Single-residue replacements in a minibinder against a putative Ixodes 10 kDa peptide protein

The binder covered a largely helical surface of the putative 10 kDa peptide protein from Ixodes, where aromatic and aliphatic side chains lay among lysines and acidic residues. All structures and binding effects described here were model predictions, and experiments might show otherwise.

Target sequence: MLLVLFAVMLISQAVEKGASSTEFDGLVCLYFVKKSGDIMCSFANLGNYSWFNAGSCSLGCMLDNRFVRLPNGTCSKTGTLSCKPEVLEKLVKWKWDLEEMVKPKI

Starting binder, a three-helix design of 73 residues: PNYLAILIDYLRPLMPDDAVRTVEALYRKAVALNDQLVALPPGEFPEEAQRIKDQIFDTLEQIDDIMKKEVAN

Predicted complex (target, then binder):
């Protein structure tokens, strides 16, 4: 539900502006990767997010060597996290979806 | 312009003016922190670099919390 209201879809539709992968854009995307990882790891009782590997496009938890893949299209085929508008949209959607999944339903 | 600024601009009509002003101030803070981070000589100040990254992430969390709350309403 929140994903439909998220204006990131509008940003990716409006992106004719020659988006650039700056260092700051990369930190914004990495923030969402870390926060999503914290949620997934905690829900699985594996502690917090521990690492991210762009080459495998996956993250891991502190308490297990198992890894969780990021949504399709998040990492480039050269194994980098390129924070283009469509990638940012996917990561924000992922984080907000995870937050709704673990939210107490009262 | 970076993609967070574009996102904030698209969400502006969905937020009250005081929330917009808060988010814009936080965005400027995050950009200023990033400028400090990239000004550090590479590899020479790892503890300071980490502190600045932590501050950036705290600032992004505040922006994200506000935008999620206001857009959900």
């Amino acid at each position: 539900m929140l994903l439909v209201l998220f204006a990131v879809m509008l940003i990716s539709q409006a992106v004719e502006k020659g988006a650039s992968s700056t260092e700051f854009d990369g930190l914004v995307c990495l923030y969402f990767v870390k926060k999503s990882g914290d949620i997934m790891c905690s829900f699985a009782n594996l502690g917090n997010y521990s690492w991210f590997n762009a080459g495998s496009c996956s993250l891991g938890c502190m308490l297990d060597n198992r890894f969780v893949r990021l949504p399709n299209g998040t990492c480039s085929k050269t194994g980098t996290l390129s924070c283009k508008p469509e990638v940012l949209e996917k990561l924000v959607k992922w984080k907000w979806d995870l937050e709704e999944m673990v939210k107490p339903k009262i | 312009p970076n993609y967070l600024a574009i996102l904030i601009d698209y969400l502006r009509p969905l937020m009250p003016d005081d929330a917009v002003r808060t988010v814009e101030a936080l965005y400027r803070k995050a950009v200023a922190l990033n400028d400090q981070l990239v000004a550090l000589p590479p590899g020479e100040f790892p503890e300071e670099a980490q502190r600045i990254k932590d501050q950036i992430f705290d600032t992004l969390e505040q922006i994200d919390d506000i935008m999620k709350k206001e857009v959900a309403n």

At the start, the binder's N-terminal region and second helix met around target F24, while its third helix ran from target L27 and Y31 to W96 and E100. Each trial made one replacement in the parent, meaning the best design up to that point.

Trial 1. N34T replaced an asparagine in the binder's second helix that rested against target F24. Predicted binding was weaker than for the parent. Threonine still touched F24, but the binder adopted a different pose. Its side chain branches close to the backbone and may have fitted this helical site poorly.

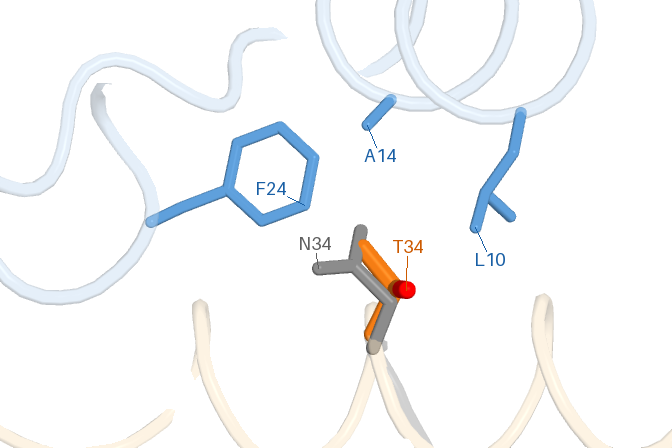
Binder N34T with target L10, A14 and F24, the old binder laid onto the new pose, showing the old side chain in gray, the new one in orange and target residues in blue. Here and below, any dashes link polar atoms that lie close in one sampled model; the text goes by what most predictions agree on, which may be fewer bonds.

Trial 2. E61F changed a third-helix glutamate that lay against target Y31 and formed a salt bridge with target K35. The replacement was predicted to weaken binding greatly. The variant could not be placed reliably on the target, so its contacts were unknown. A bulky nonpolar ring may have been a poor substitute for a charged, readily hydrated group.

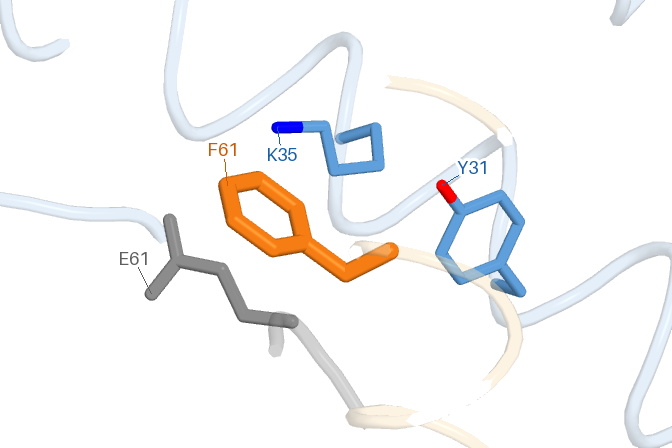
Binder E61F beside target Y31 and K35.

Trial 3. E61R reversed the charge of the same glutamate next to target Y31 and K35. The change was roughly neutral for computed affinity, and the parent was retained. Arginine kept the Y31 contact without the salt bridge. The pose shifted, bringing binder Y27 onto target M9 and L10 while binder N2 and Y3 left target F24 and D25, respectively. These gains and losses may have offset each other.

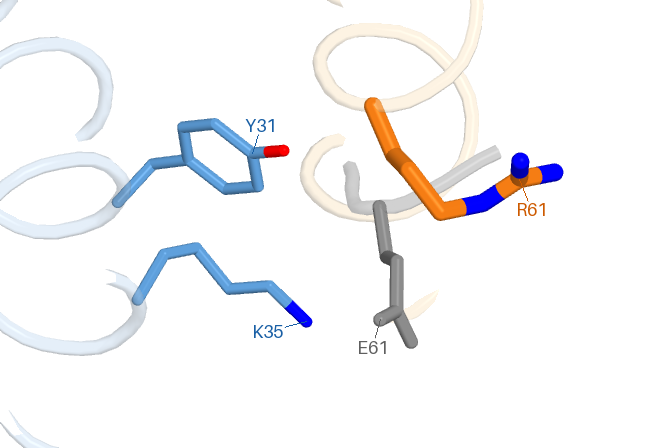
Binder E61R beside target Y31 and K35.

Trial 4. Y10K replaced a first-helix tyrosine that had no persistent contact with the target. Predicted binding improved greatly, and the variant became the parent. Lysine lay against target E89 and formed a salt bridge with it, while binder L7 reached target L88 and binder E61 lost its bridge to target K35. The gain could have come from the new charge pair or from removal of the aromatic ring.

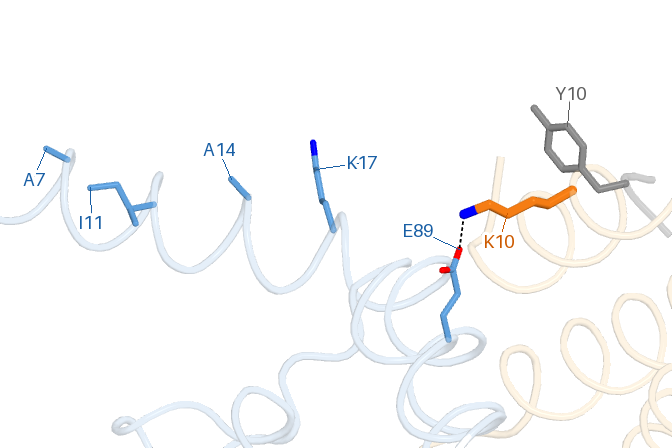
Binder Y10K with target A7, I11, A14, K17 and E89.

Trial 5. L60V shortened a third-helix leucine that touched target V28 and Y31. Modelled binding stayed about where it was, and the replacement was not kept. Valine contacted target Y31 and F32, and the bridge from binder E61 to target K35 returned. One nonpolar contact apparently stood in for another.

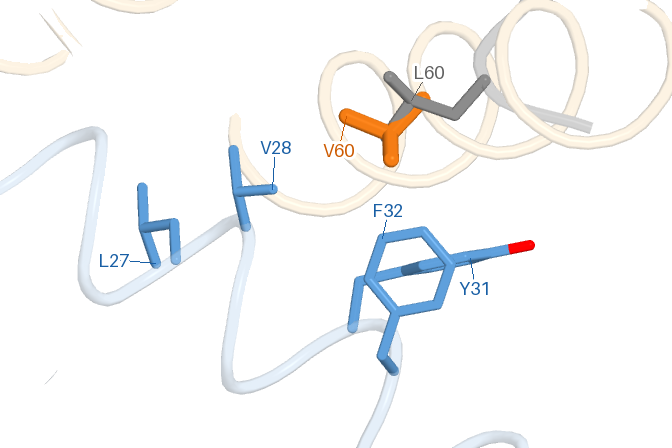
Binder L60V with target L27, V28, Y31 and F32.

Trial 6. E61L placed leucine at the third-helix glutamate, which in this parent touched only target Y31. Predicted binding was far weaker than for the parent, and no dependable bound arrangement emerged. The parent already lacked the bridge to target K35, so its loss was an unlikely cause. Together with the phenylalanine and arginine variants, this suggested that the position needed a hydrophilic side chain, with either charge acceptable.

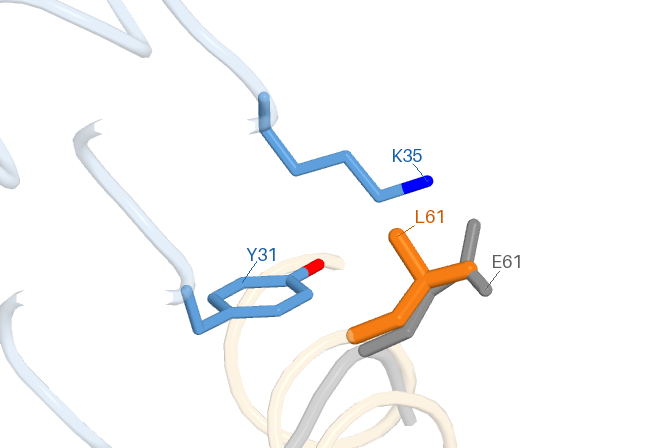
Binder E61L, laid onto the parent's pose, with target Y31 and K35.

Trial 7. D64M replaced a third-helix aspartate that touched target F32, formed a salt bridge with K95 and hydrogen-bonded to W96, although it also lay near the target's like-charged E99. Methionine was predicted to weaken binding sharply, and the binder's position became uncertain. The carboxylate's polar interactions probably mattered more than any relief from charge repulsion.

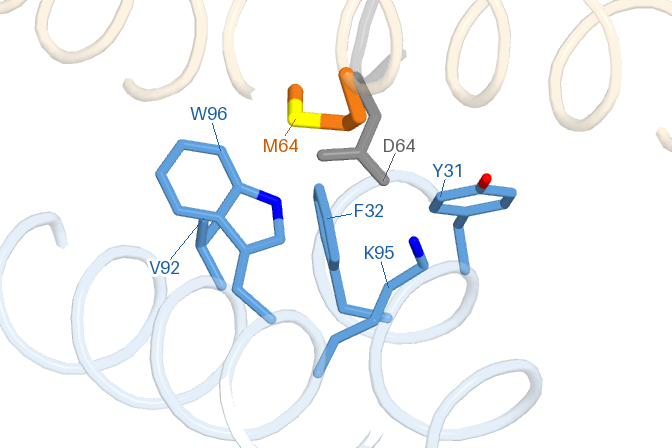
Binder D64M, laid onto the parent's pose, with target Y31, F32, V92, K95 and W96.

Trial 8. N34S put a smaller polar residue at the second-helix site against target F24. The change was about neutral for predicted affinity and was not carried forward. Serine maintained the F24 contact, and binder E61 regained its bridge to target K35. This tolerance suggested that threonine had suffered from its branched shape more than from the missing amide.

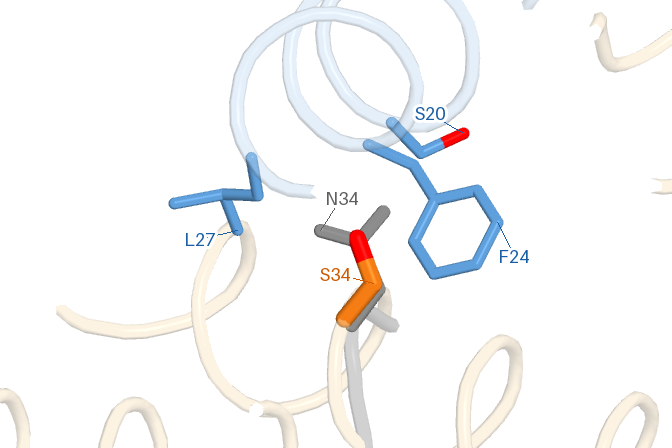
Binder N34S with target S20, F24 and L27.

Trial 9. Y3A removed the ring from a first-helix tyrosine that contacted target D25, C83, K84 and P85 and made a backbone hydrogen bond to D25. With alanine in place, predicted binding improved, and this variant, which also carried Y10K, became the parent. Alanine preserved the hydrogen bond and sat against target P85 and L88, and binder L4 also reached L88. The smaller side chain may have let the helix settle closer to this nonpolar patch.

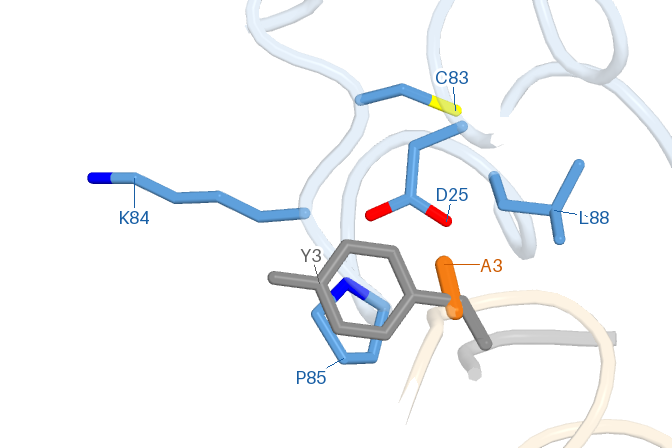
Binder Y3A with target D25, C83, K84, P85 and L88.

Trial 10. M67Y exchanged a third-helix methionine lying against target W96 for an aromatic residue. Computed binding went down, so methionine stayed. Tyrosine also touched W96, and the contacts therefore did not explain the decline. A flexible chain may have followed the tryptophan's surface better than a rigid ring.

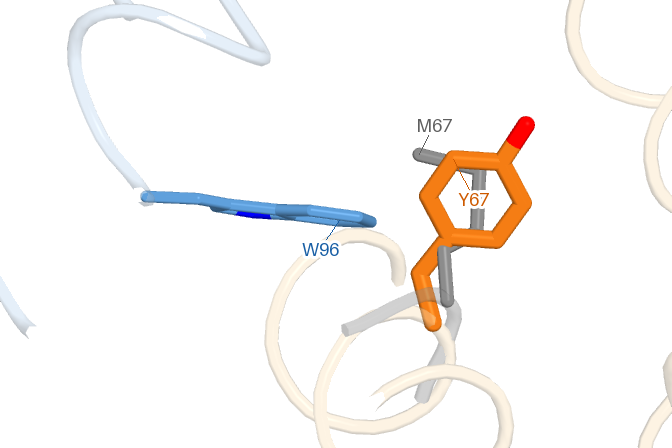
Binder M67Y beside target W96.

Trial 11. L60M introduced a longer, unbranched side chain at the leucine facing target V28 and Y31. Predicted binding seemed level with that of the parent, which was retained. Methionine kept both contacts and added target F32. Binder D64 gained packing and a hydrogen bond with target Y31, while binder L4 lost target L88. As with valine, the site appeared to accept a different nonpolar shape.

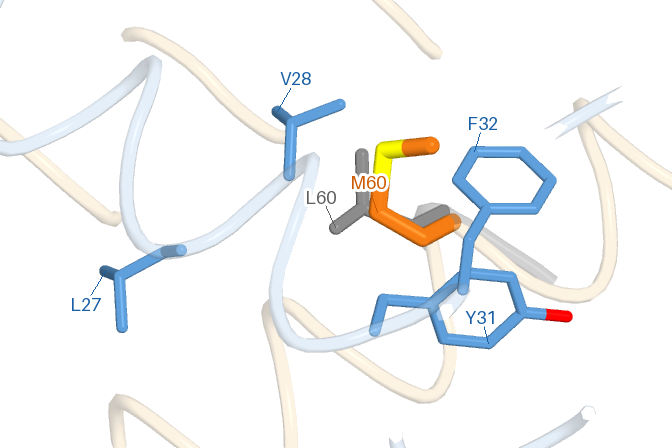
Binder L60M with target L27, V28, Y31 and F32.

Trial 12. I6V trimmed a first-helix isoleucine that touched target P85. It was predicted to leave binding essentially unchanged and was not adopted. Valine still reached P85, and binder N34 gained a hydrogen bond to target S20. The extra carbon of isoleucine probably contributed little.

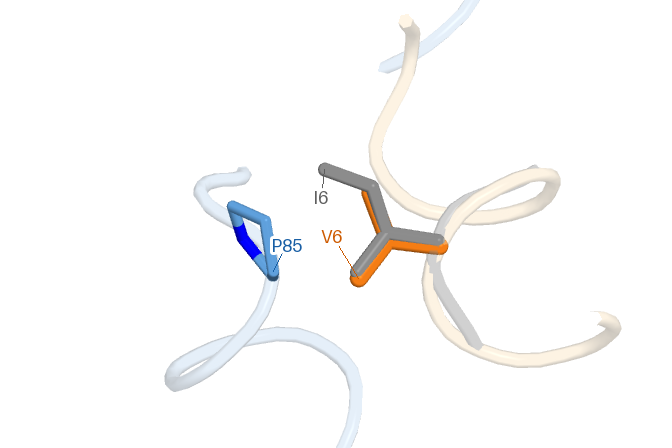
Binder I6V beside target P85.

Trial 13. D35E lengthened a second-helix aspartate that formed a salt bridge with target K17. In the modelled complex the change was close to affinity-neutral, and the parent stood. Glutamate carried the same charge but made no lasting target contact, suggesting that the bridge was dispensable.

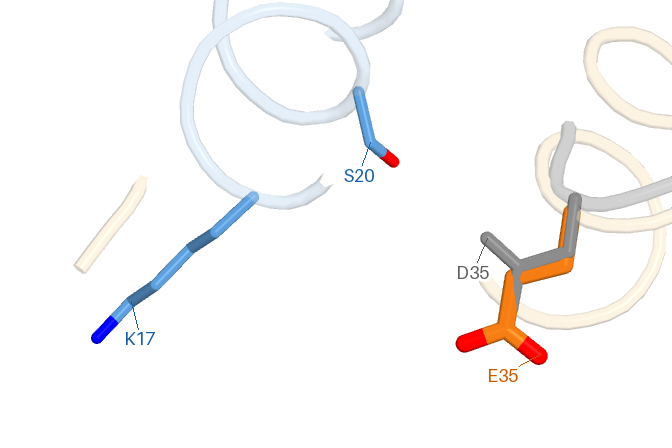
Binder D35E with target K17 and S20.

Trial 14. D35A removed the charge through which the same aspartate paired with target K17. Predicted binding held about steady, and aspartate was retained. Alanine touched target A14, and binder N34 hydrogen-bonded to the backbone of target G18. Both replacements at position 35 thus pointed to a minor role for its salt bridge.

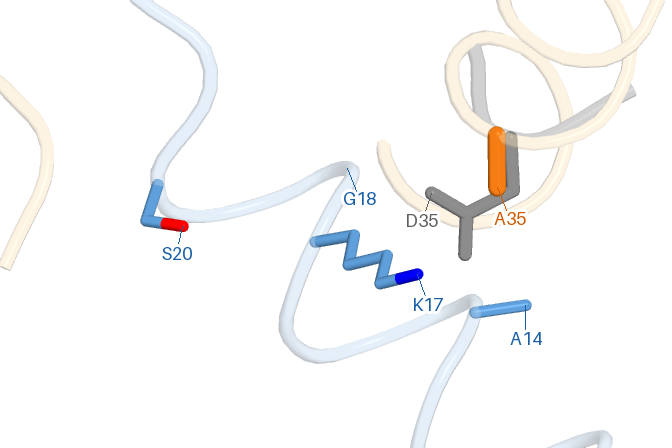
Binder D35A with target A14, K17, G18 and S20.

Trial 15. K10L replaced the first-helix lysine paired with target E89 by an uncharged residue. Computed binding hardly moved, and lysine was kept. Leucine lost the salt bridge and found no regular partner on the target. The earlier gain from Y10K may therefore have owed more to removing tyrosine than to adding a charge.

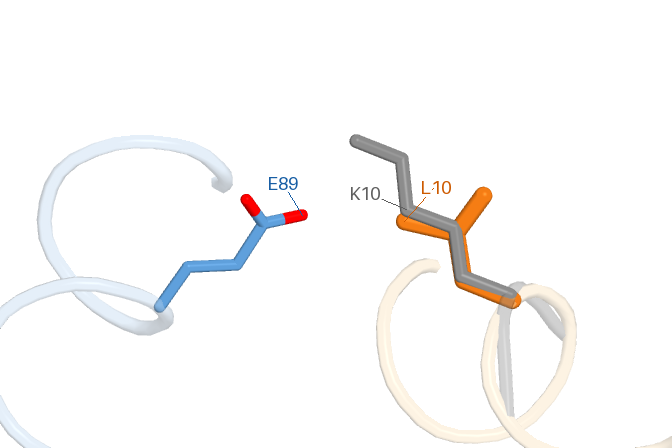
Binder K10L beside target E89.

Trial 16. A72M enlarged an alanine at the end of the third helix, where it touched target W96. Predicted binding was similar to that of the parent, which remained in place. Methionine reached target E100 as well as W96, but added contact so near the binder's terminus was perhaps too exposed to matter.

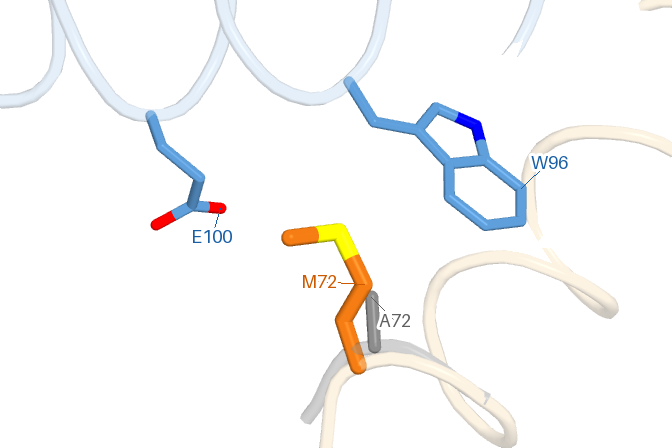
Binder A72M with target W96 and E100.

Trial 17. F57H substituted a smaller, more polar ring for a third-helix phenylalanine that contacted target L27, L30, Y31 and K34. Binding was predicted to be about the same, and the replacement was not kept. Histidine retained only Y31, binder E61 lost its own contact with that residue, and binder L7 gained one with target E89. The contacts did not readily explain why the lost packing cost so little.

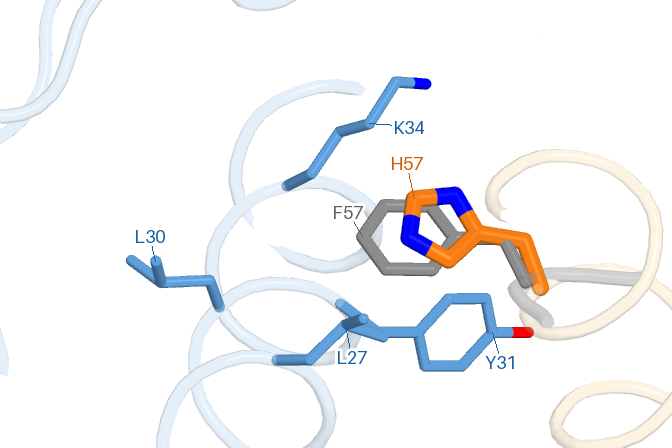
Binder F57H with target L27, L30, Y31 and K34.

The best design overall came from trial 9 and carried Y3A and Y10K. It was predicted to bind far better than the starting binder, and its interface was modelled with confidence.

Final binder: PNALAILIDKLRPLMPDDAVRTVEALYRKAVALNDQLVALPPGEFPEEAQRIKDQIFDTLEQIDDIMKKEVAN

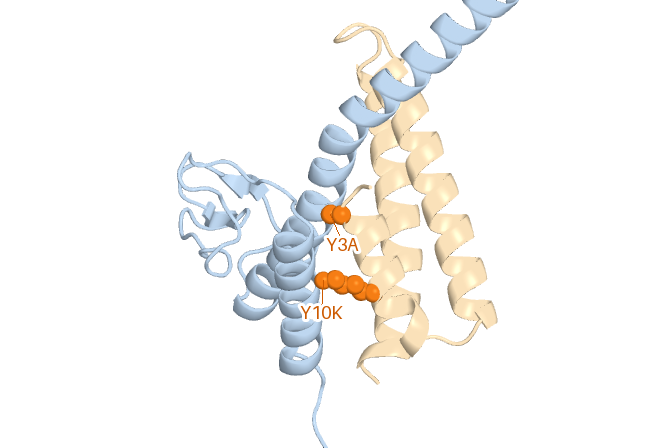
The whole final complex, with the target in pale blue, the binder in pale orange and the side chains changed by Y3A and Y10K as orange spheres.

Against this target, the predictions favored a third helix that combined polar and nonpolar contacts. Its most sensitive tested sites were position 64, with aspartate engaging target K95 and W96, and position 61, with a charged side chain of either sign beside target Y31. The hydrophobic replacements tried at these sites were very costly. Position 60 accepted leucine, valine or methionine near target Y31, whereas position 67 preferred methionine to tyrosine against target W96. Binder K68 paired with target E99 and E100, but was not varied.

In the first helix, the predictions favored a small residue at position 3, next to target P85 and L88, and lysine or leucine over tyrosine at position 10. Binder N2, L4, A30, V31 and N34 surrounded target F24, with asparagine or serine preferred to threonine at position 34. The replacements at positions 6, 35, 57 and 72 made little difference. Overall, predicted binding was best served by keeping positions 61 and 64 charged and avoiding tyrosine at positions 3, 10 and 67.